Side-chain substitutions in a minibinder against a DUF3052 domain-containing protein

The target is a DUF3052 domain-containing protein from Actinomycetes.

Target sequence: MQELGYDDDVDHALREEVEAVTGTELLDEDAQEVVDAVLLWWRDGDGDLVDALVDALVSLDDAGVVWLLTPKAGRPGHVPPSDVEEAAPTAGLHSTRAVSPSRDWVASRLVSSGRGKR

Starting binder sequence: SRQARGVAAWVETHQIRERSLRELKTAGGEAAMAYRIAIGRAMMHLDIAEDVAPQSTLRAFRQAIQ

Predicted complex (target, then binder):
């Protein structure tokens, strides 16, 4: 699993738990391996969300999944859920699940719109 | 499975065990938020475990149980 958009504001406990679940270290942005999933931390102010999603697909397997982490309302860099829902189709993705894994972050599971991966 | 048991243990040990359903009804939004976060974190763990599993292994397993 590759991690993109890491900074001091991430949920550090959550990212360690993800490494425990996968059984491997998260690969950084410089990794050249094909991955089954990408963990993407993205805040309003990080540029264009569609571009970030397209960049996340570069090392991703065709059946791969993007886990998009966005700040909640009232947090710095808050991303409205409608922005995720609008951006995902433009990158060829759709959300299968959105959950609240922490006080500060929403996690959206994004998959290829034509692939049917659940 | 080991993953399902891990999620149940995590839910029991963090915040949900300390806040019964009865306390959630009486404590208001903070307890309900803590419960929602614990469930959302558990669901993310389960989904990620499946997302990174080898596709050939998952396909063979699905075929075997059909």
């Amino acid at each position: 699993m590759q991690e993109l958009g890491y900074d001091d504001d991430v949920d550090h406990a959550l990212r360690e738990e993800v490494e425990a679940v996968t059984g491997t270290e998260l690969l950084d942005e410089d990794a050249q391996e094909v991955v089954d999933a990408v963990l993407l931390w993205w805040r309003d102010g990080d540029g264009d969300l569609v571009d970030a999603l397209v960049d996340a697909l570069v090392s991703l397997d065709d059946a791969g999944v993007v886990w998009l982490l966005t700040p909640k309302a009232g947090r710095p860099g808050h991303v409205p859920p409608s922005d995720v829902e609008e951006a995902a189709p433009t990158a060829g993705l759709h959300s299968t699940r959105a959950v609240s894994p922490s006080r500060d972050w929403v996690a959206s599971r994004l998959v290829s719109s034509g692939r049917g991966k659940r | 499975s080991r993953q399902a048991r891990g999620v149940a243990a995590w839910v029991e040990t963090h915040q949900i065990r300390e806040r019964s359903l009865r306390e959630l009804k009486t404590a208001g939004g903070e307890a309900a938020m803590a419960y929602r976060i614990a469930i959302g974190r558990a669901m993310m763990h389960l989904d990620i475990a499946e997302d990174v599993a080898p596709q050939s292994t998952l396909r063979a397993f699905r075929q075997a149980i059909q």

All structures and binding changes described here are computed predictions, not experimental observations.

Design 1. The substitution p.Asp51Glu is predicted to make no real difference to binding. On binder helix 2, either acid forms a salt bridge with target Arg109, hydrogen-bonds to target Trp67 and rests against target Val65. The longer glutamate also packs against that tryptophan, while binder Asp47 loses its packing with target Arg97. The starting binder remains the reference, the best design so far.

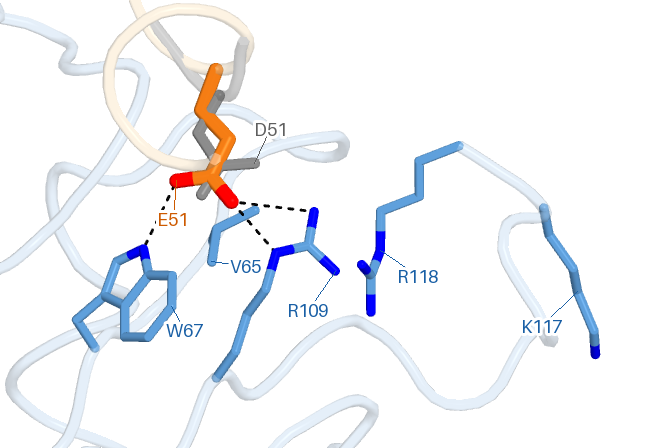
The p.Asp51Glu site, with the old side chain gray, the new one orange, and target residues including Val65, Trp67 and Arg109 blue. These views use one predicted model apiece and draw its polar contacts as dashes; the description keeps to bonds found in a majority of the models.

Design 2. Applied to the reference, p.Asp47Phe favors predicted binding. This helix 2 position gives up a salt bridge to target Arg97 but still lies against target Trp67 and Arg97. An aromatic ring probably suits the flat indole and long arginine side chain better than a small acid does. This design becomes the reference.

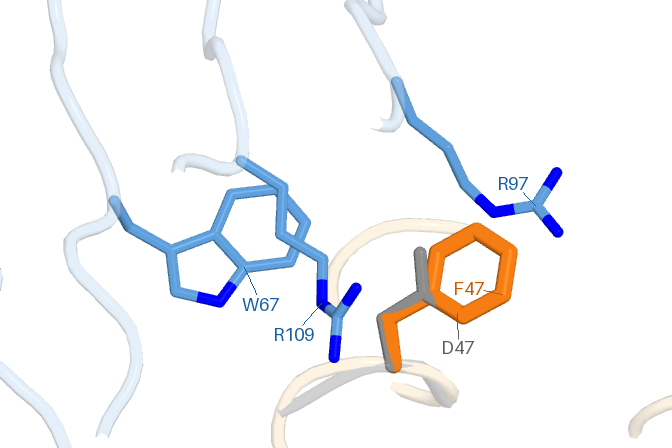
The p.Asp47Phe site with target Trp67, Arg97 and Arg109.

Design 3. For p.Arg41Tyr/p.Phe47Ile, the computed result is a large regression. In the reference, Arg41 on binder helix 2 forms salt bridges with target Asp11 and Glu17, lies along target Leu14 and Pro101, and hydrogen-bonds to that proline's backbone. Tyrosine lacks its charge, and isoleucine removes the ring at position 47. The variant cannot be placed reliably, so its contacts are unknown.

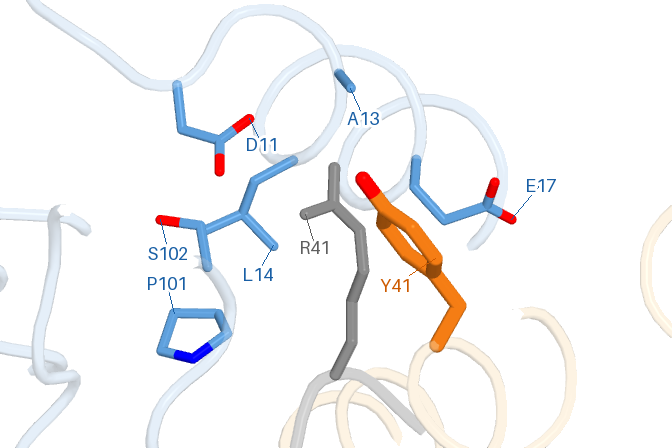
The p.Arg41Tyr site with target Asp11, Leu14, Glu17 and Pro101.

Design 4. The combination p.Arg2His/p.Arg41Val/p.Phe47Met amounts to a loss in predicted binding. Binder Arg2, on helix 1, has no consistent target partner in the reference, so the missing charge at 41 and ring at 47 are likelier causes. No dependable model of the complex is available to check this.

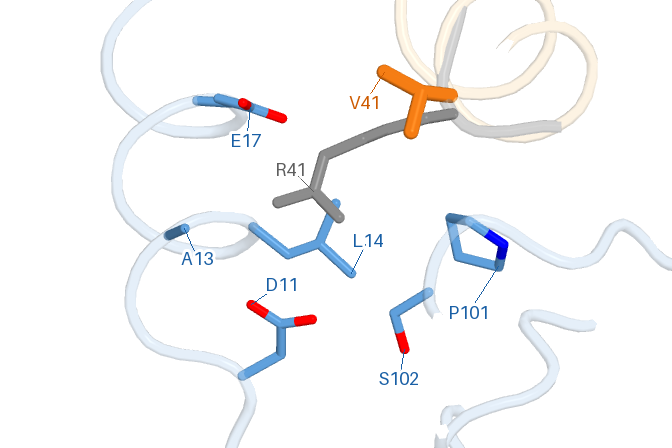
The p.Arg41Val site with target Asp11, Leu14, Glu17 and Pro101.

Design 5. Introduced into the reference, p.Glu30Asp/p.Glu50Asp/p.Arg62Lys disfavors modelled binding. Binder Glu30, on helix 2, normally pairs with target Arg103, whereas binder Glu50 (helix 2) and Arg62 (helix 3) make no lasting target contact. A shorter acid might fail to reach the arginine, but the variant's position is too uncertain to tell.

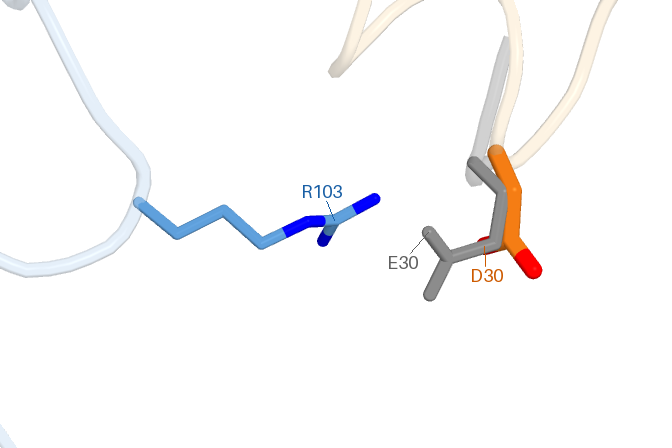
The p.Glu30Asp site with target Arg103.

Design 6. With p.Ile37Leu/p.Phe47Ala, predicted binding falls below the reference. Leucine at 37, on helix 2, keeps isoleucine's packing against target Ser102 and Arg103. Alanine still touches target Trp67 but no longer reaches Arg97, and binder Glu30 loses its salt bridge to target Arg103. Removing the ring is a plausible cause, though it is not tested alone.

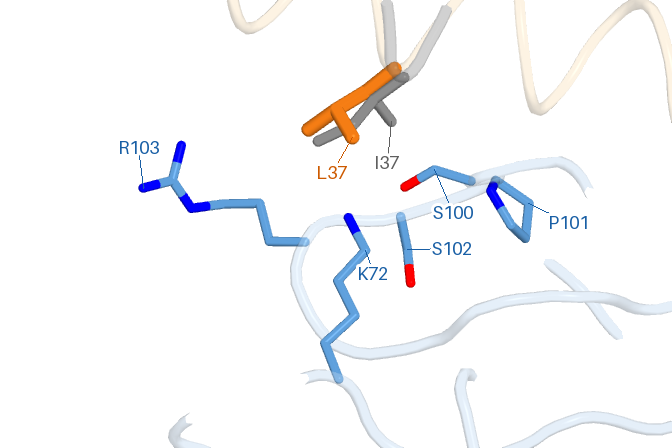
The p.Ile37Leu site with target Pro101, Ser102 and Arg103.

Design 7. The set p.Glu30Gly/p.Arg41Ile/p.Asp51Pro is a large predicted loss for binding. Each substitution removes a side chain that forms a salt bridge with the target, and glycine and proline may also destabilize helix 2. No trustworthy bound arrangement emerges.

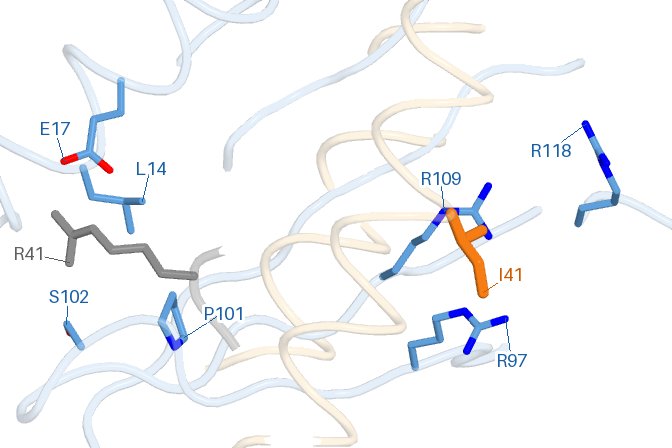
The p.Arg41Ile site, overlaid on the reference pose, with target Leu14, Glu17 and Pro101.

Design 8. Applied to the reference, p.Trp10Leu/p.His45Leu strongly favors predicted binding. On helix 1, Leu10 meets target Val21, where tryptophan had no stable contact. On helix 2, Leu45 gives up histidine's hydrogen bond to target Glu17, keeps the packing against Glu17 and Val21, and adds target Val18.

Elsewhere, binder Arg2 gains a hydrogen bond to the backbone of target Gly23, binder Ala9 meets target Ala20, and binder Met44 reaches target Val99, although binder Ile48 leaves target Val21. Together the leucines appear to fit the nonpolar face of this target helix better. Both are carried into the new reference.

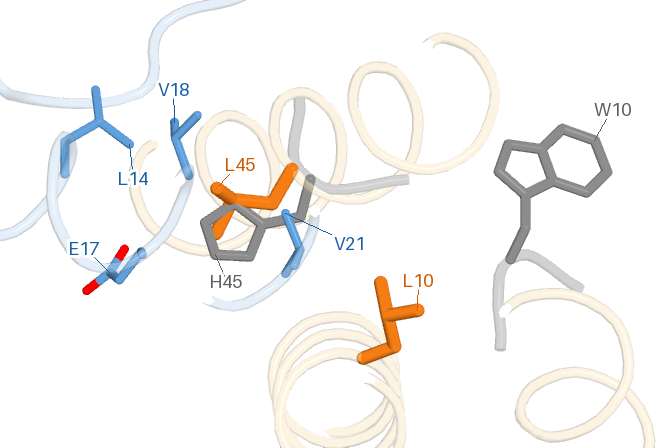
The p.Trp10Leu/p.His45Leu sites with target Leu14, Glu17, Val18 and Val21.

Design 9. For p.Ile37Leu alone, computed binding is essentially unchanged. Either isomer lies against target Ser102 and Arg103, and added contacts from binder Leu45 to target Leu14 and binder Ala49 to target Val21 bring no evident benefit. This points toward alanine as the problem in design 6, albeit in a different background. Ile37 is retained.

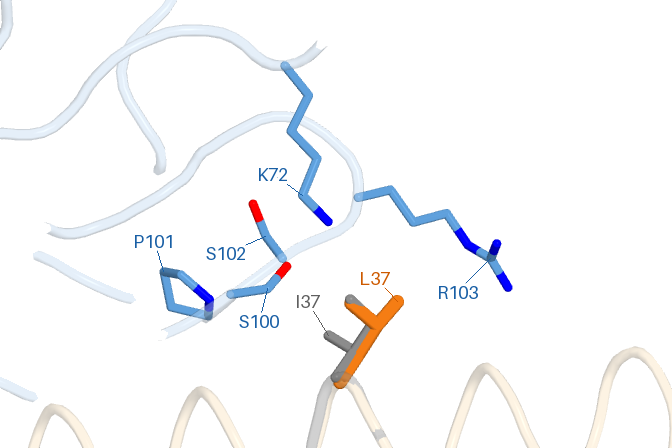
The p.Ile37Leu site with target Pro101, Ser102 and Arg103.

Design 10. The pair p.Met33Glu/p.Ile48Val has little consequence for predicted binding. On helix 2, position 33 only grazes target Arg103 with either side chain. Valine at 48 keeps isoleucine's contacts with target Met1 and Trp67 but loses target Val18, a trimming that seems tolerable here. The reference stands.

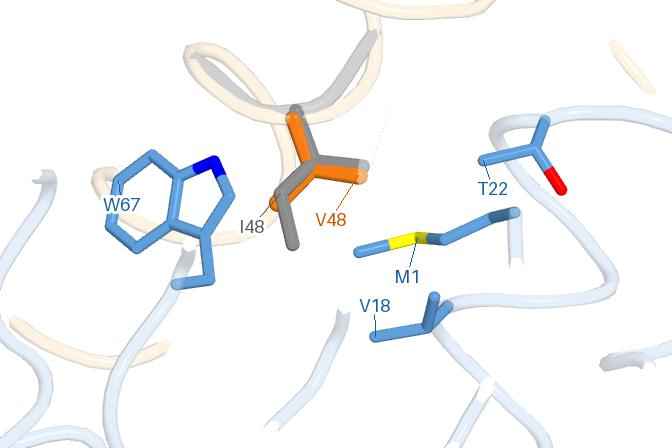
The p.Ile48Val site with target Met1, Val18, Thr22 and Trp67.

Design 11. Made in the reference, p.Arg41Ser/p.Asp51Met strongly disfavors modelled binding. Neither neutral replacement can supply the original salt bridges, to target Asp11 and Glu17 from position 41 and to target Arg109 from position 51. Lost charge pairing is a reasonable inference, although the variant's geometry is unresolved.

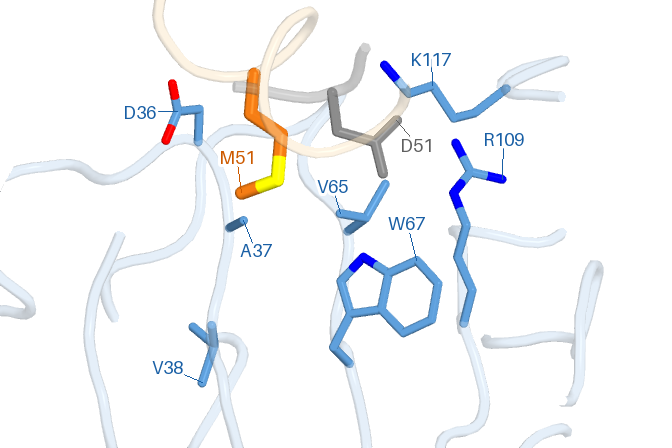
The p.Asp51Met site, overlaid on the reference pose, with target Val65, Trp67 and Arg109.

Design 12. With p.Leu10Phe/p.Ile37Ser/p.Ile48Val, predicted binding drops far below the reference. Binder Phe10 loses leucine's contact with target Val21, and helix 1 also lets go of target Ala20 and Gly23. Serine at 37 keeps target Ser102 but not Arg103, while valine at 48 exchanges target Val18 for Val21. Because design 10 tolerates that valine, suspicion falls mainly on positions 10 and 37.

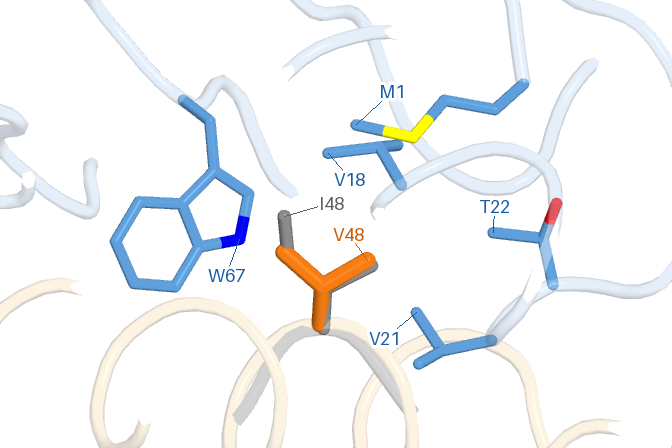
The p.Ile48Val site with target Met1, Val18, Val21 and Trp67.

Design 13. The substitution p.Gly40Leu is neither a gain nor a loss in predicted binding. Glycine, on helix 2, merely skims target Val99, Ser100 and Pro101, whereas leucine settles against Val99 and Ser100. Further packing appears nearby, but binder Arg2 loses its hydrogen bond to target Gly23. Added contact need not improve a design, and Gly40 stays.

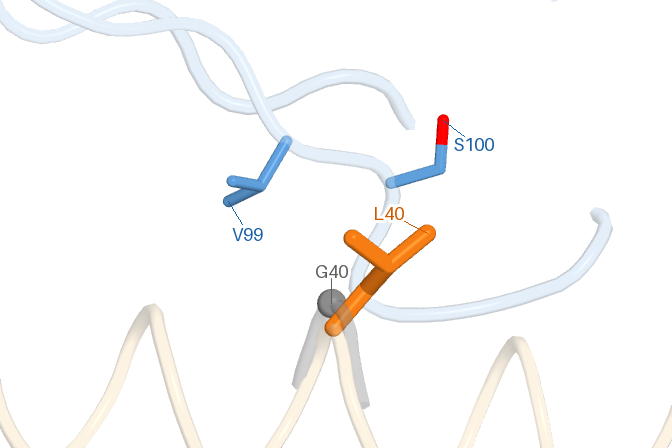
The p.Gly40Leu site with target Val99 and Ser100.

Design 14. Applied to the reference, p.Leu10Val/p.Met44Leu/p.Leu45Arg strongly disfavors computed binding. Met44, on binder helix 2, nestles among target Leu14, Trp67, Leu69, Val99, Pro101 and Ala107; branched leucine misses Leu69 and Ala107. Arginine at 45 gains a salt bridge to target Glu17 but loses Val18, and valine at 10 no longer holds target Val21. The new charge pair apparently cannot offset the poorer nonpolar fit.

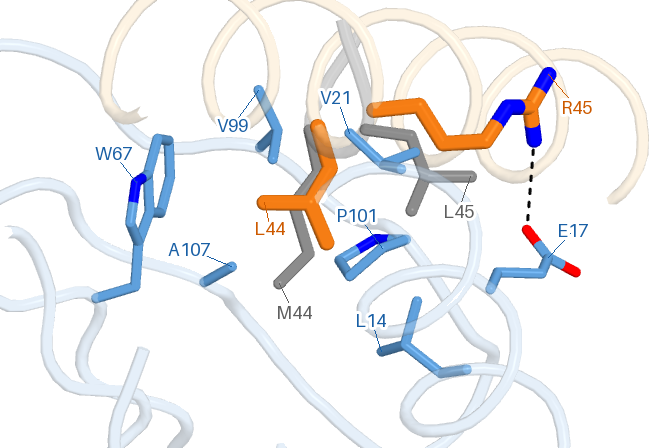
The p.Met44Leu/p.Leu45Arg sites with target Leu14, Glu17, Val21, Trp67 and Ala107.

Design 15. For p.Ile37Ser/p.Asp51Arg/p.Val52Arg, the prediction is a large regression. Val52, at the end of binder helix 2, normally rests against target Thr22 and Asp36. Arginine might crowd that site, arginine at 51 could repel target Arg109, and serine offers less packing surface at 37. Without a credible bound structure, these remain conjectures.

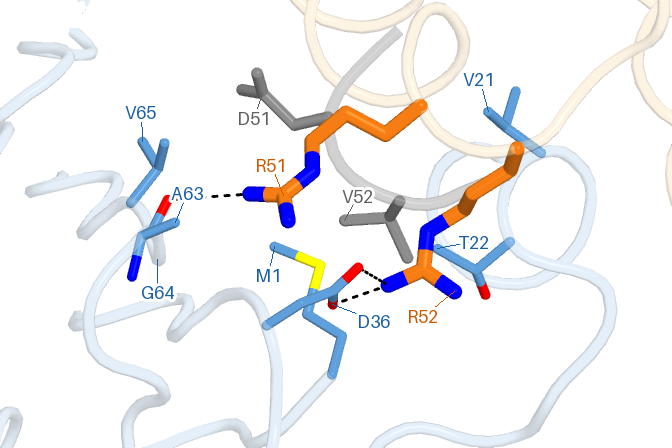
The p.Asp51Arg/p.Val52Arg sites with target Met1, Thr22, Asp36 and Val65.

Design 16. By itself, p.Arg41Leu is a large loss for predicted binding. Leucine is hydrophobic and cannot reproduce arginine's salt bridges to target Asp11 and Glu17 or its hydrogen bond to the backbone of target Pro101. The variant has no well-defined placement, but this single change isolates the importance of binder Arg41.

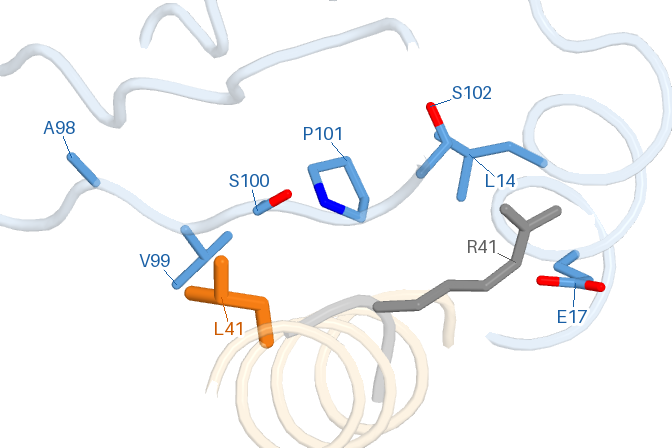
The p.Arg41Leu site, overlaid on the reference pose, with target Leu14, Glu17 and Pro101.

Design 17. Added to the reference, p.Gly6Val/p.Met33Thr/p.Ala53Leu favors modelled binding. In the loop after helix 2, leucine at 53 packs against target Thr22, which alanine only brushes. Valine at 6, on helix 1, extends glycine's faint contact with target Ala20 along to Gly23, while position 33 remains marginal beside target Arg103. Filling out the interface edge may explain the gain, although no substitution is isolated. All three enter the new reference.

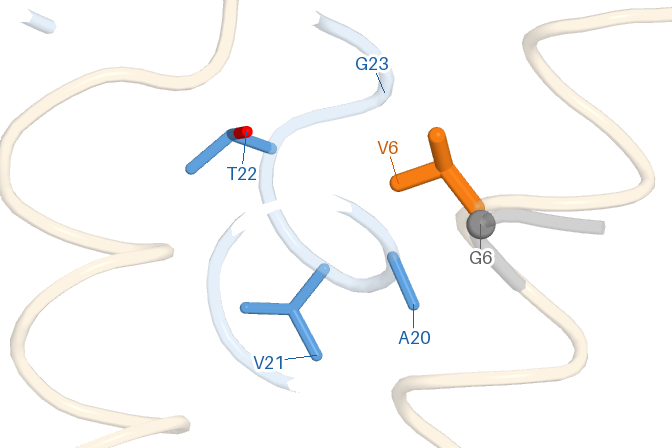
The p.Gly6Val site with target Ala20, Val21, Thr22 and Gly23.

Design 18. With p.Ala9Pro/p.Met44Tyr/p.Leu45Lys, expected binding falls steeply. Proline may distort helix 1 where alanine meets target Ala20, tyrosine may overfill the methionine's pocket, and lysine puts a charge where leucine covers target Val18 and Val21. The modelled complex is too uncertain to distinguish these explanations.

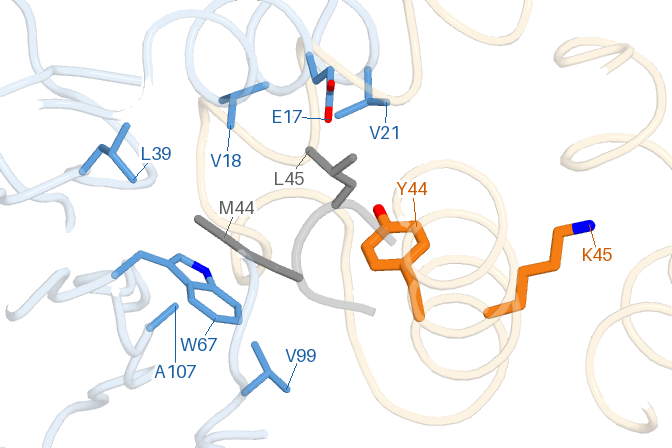
The p.Met44Tyr/p.Leu45Lys sites, overlaid on the reference pose, with target Val18, Val21, Trp67 and Ala107.

Design 19. The combination p.Arg2Thr/p.Val6Arg/p.Leu53Ile is a predicted loss for binding. Threonine at 2 loses the hydrogen bond to the backbone of target Gly23. Arginine at 6 replaces valine's light touch with packing against target Thr22 and Gly23 and a hydrogen bond to the Thr22 backbone, and isoleucine at 53 keeps leucine's contact with that threonine. These exchanges do not clearly explain the decline.

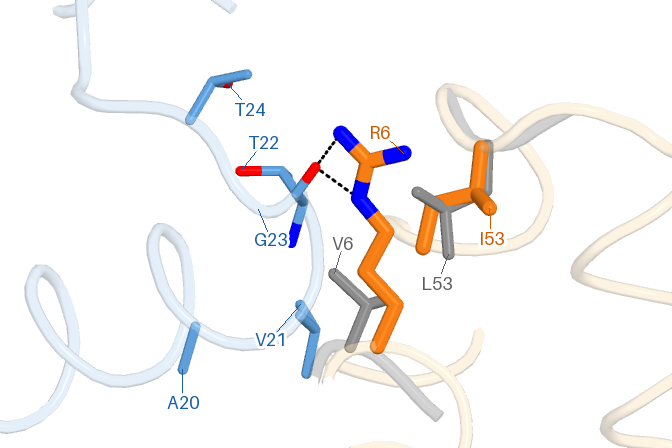
The p.Val6Arg/p.Leu53Ile sites with target Val21, Thr22 and Gly23.

The best binder overall is design 17, which carries p.Gly6Val/p.Trp10Leu/p.Met33Thr/p.His45Leu/p.Asp47Phe/p.Ala53Leu. It is predicted to bind far better than the start, and its interface is modelled with confidence.

Final binder sequence: SRQARVVAALVETHQIRERSLRELKTAGGEAATAYRIAIGRAMMLLFIAEDVLPQSTLRAFRQAIQ

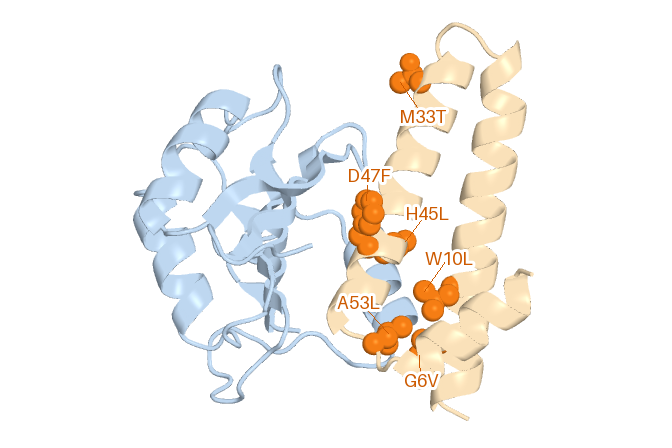
The whole final complex, with the target pale blue, the binder pale orange, and side chains that differ from the start as orange spheres.

Against this target, the predictions favor a binder whose helix 2 presents a nonpolar center flanked by matched charges. The center consists of flexible Met44 in the pocket lined by target Leu14, Trp67 and Ala107, aliphatic Leu45 against target Val18 and Val21, aromatic Phe47 against target Trp67 and Arg97, and isoleucine or valine at 48. Among the charges, binder Arg41, facing target Asp11 and Glu17, has the clearest support. An acid of either length at 51 suits target Arg109, and glutamate at 30 appears to suit target Arg103. Isoleucine or leucine serves at 37. Along target Ala20 to Gly23, the favored binder offers Arg2, Val6, Ala9, Leu10 and Leu53, whose separate contributions are unknown.

The predictions argue most directly against removing binder Arg41. On the weaker evidence of combined substitutions, they also disfavor losing the acid at 51, placing positive charges at 45 or 52, shrinking 37 or 47, replacing Leu10 or Met44, and putting proline in the contacting helices.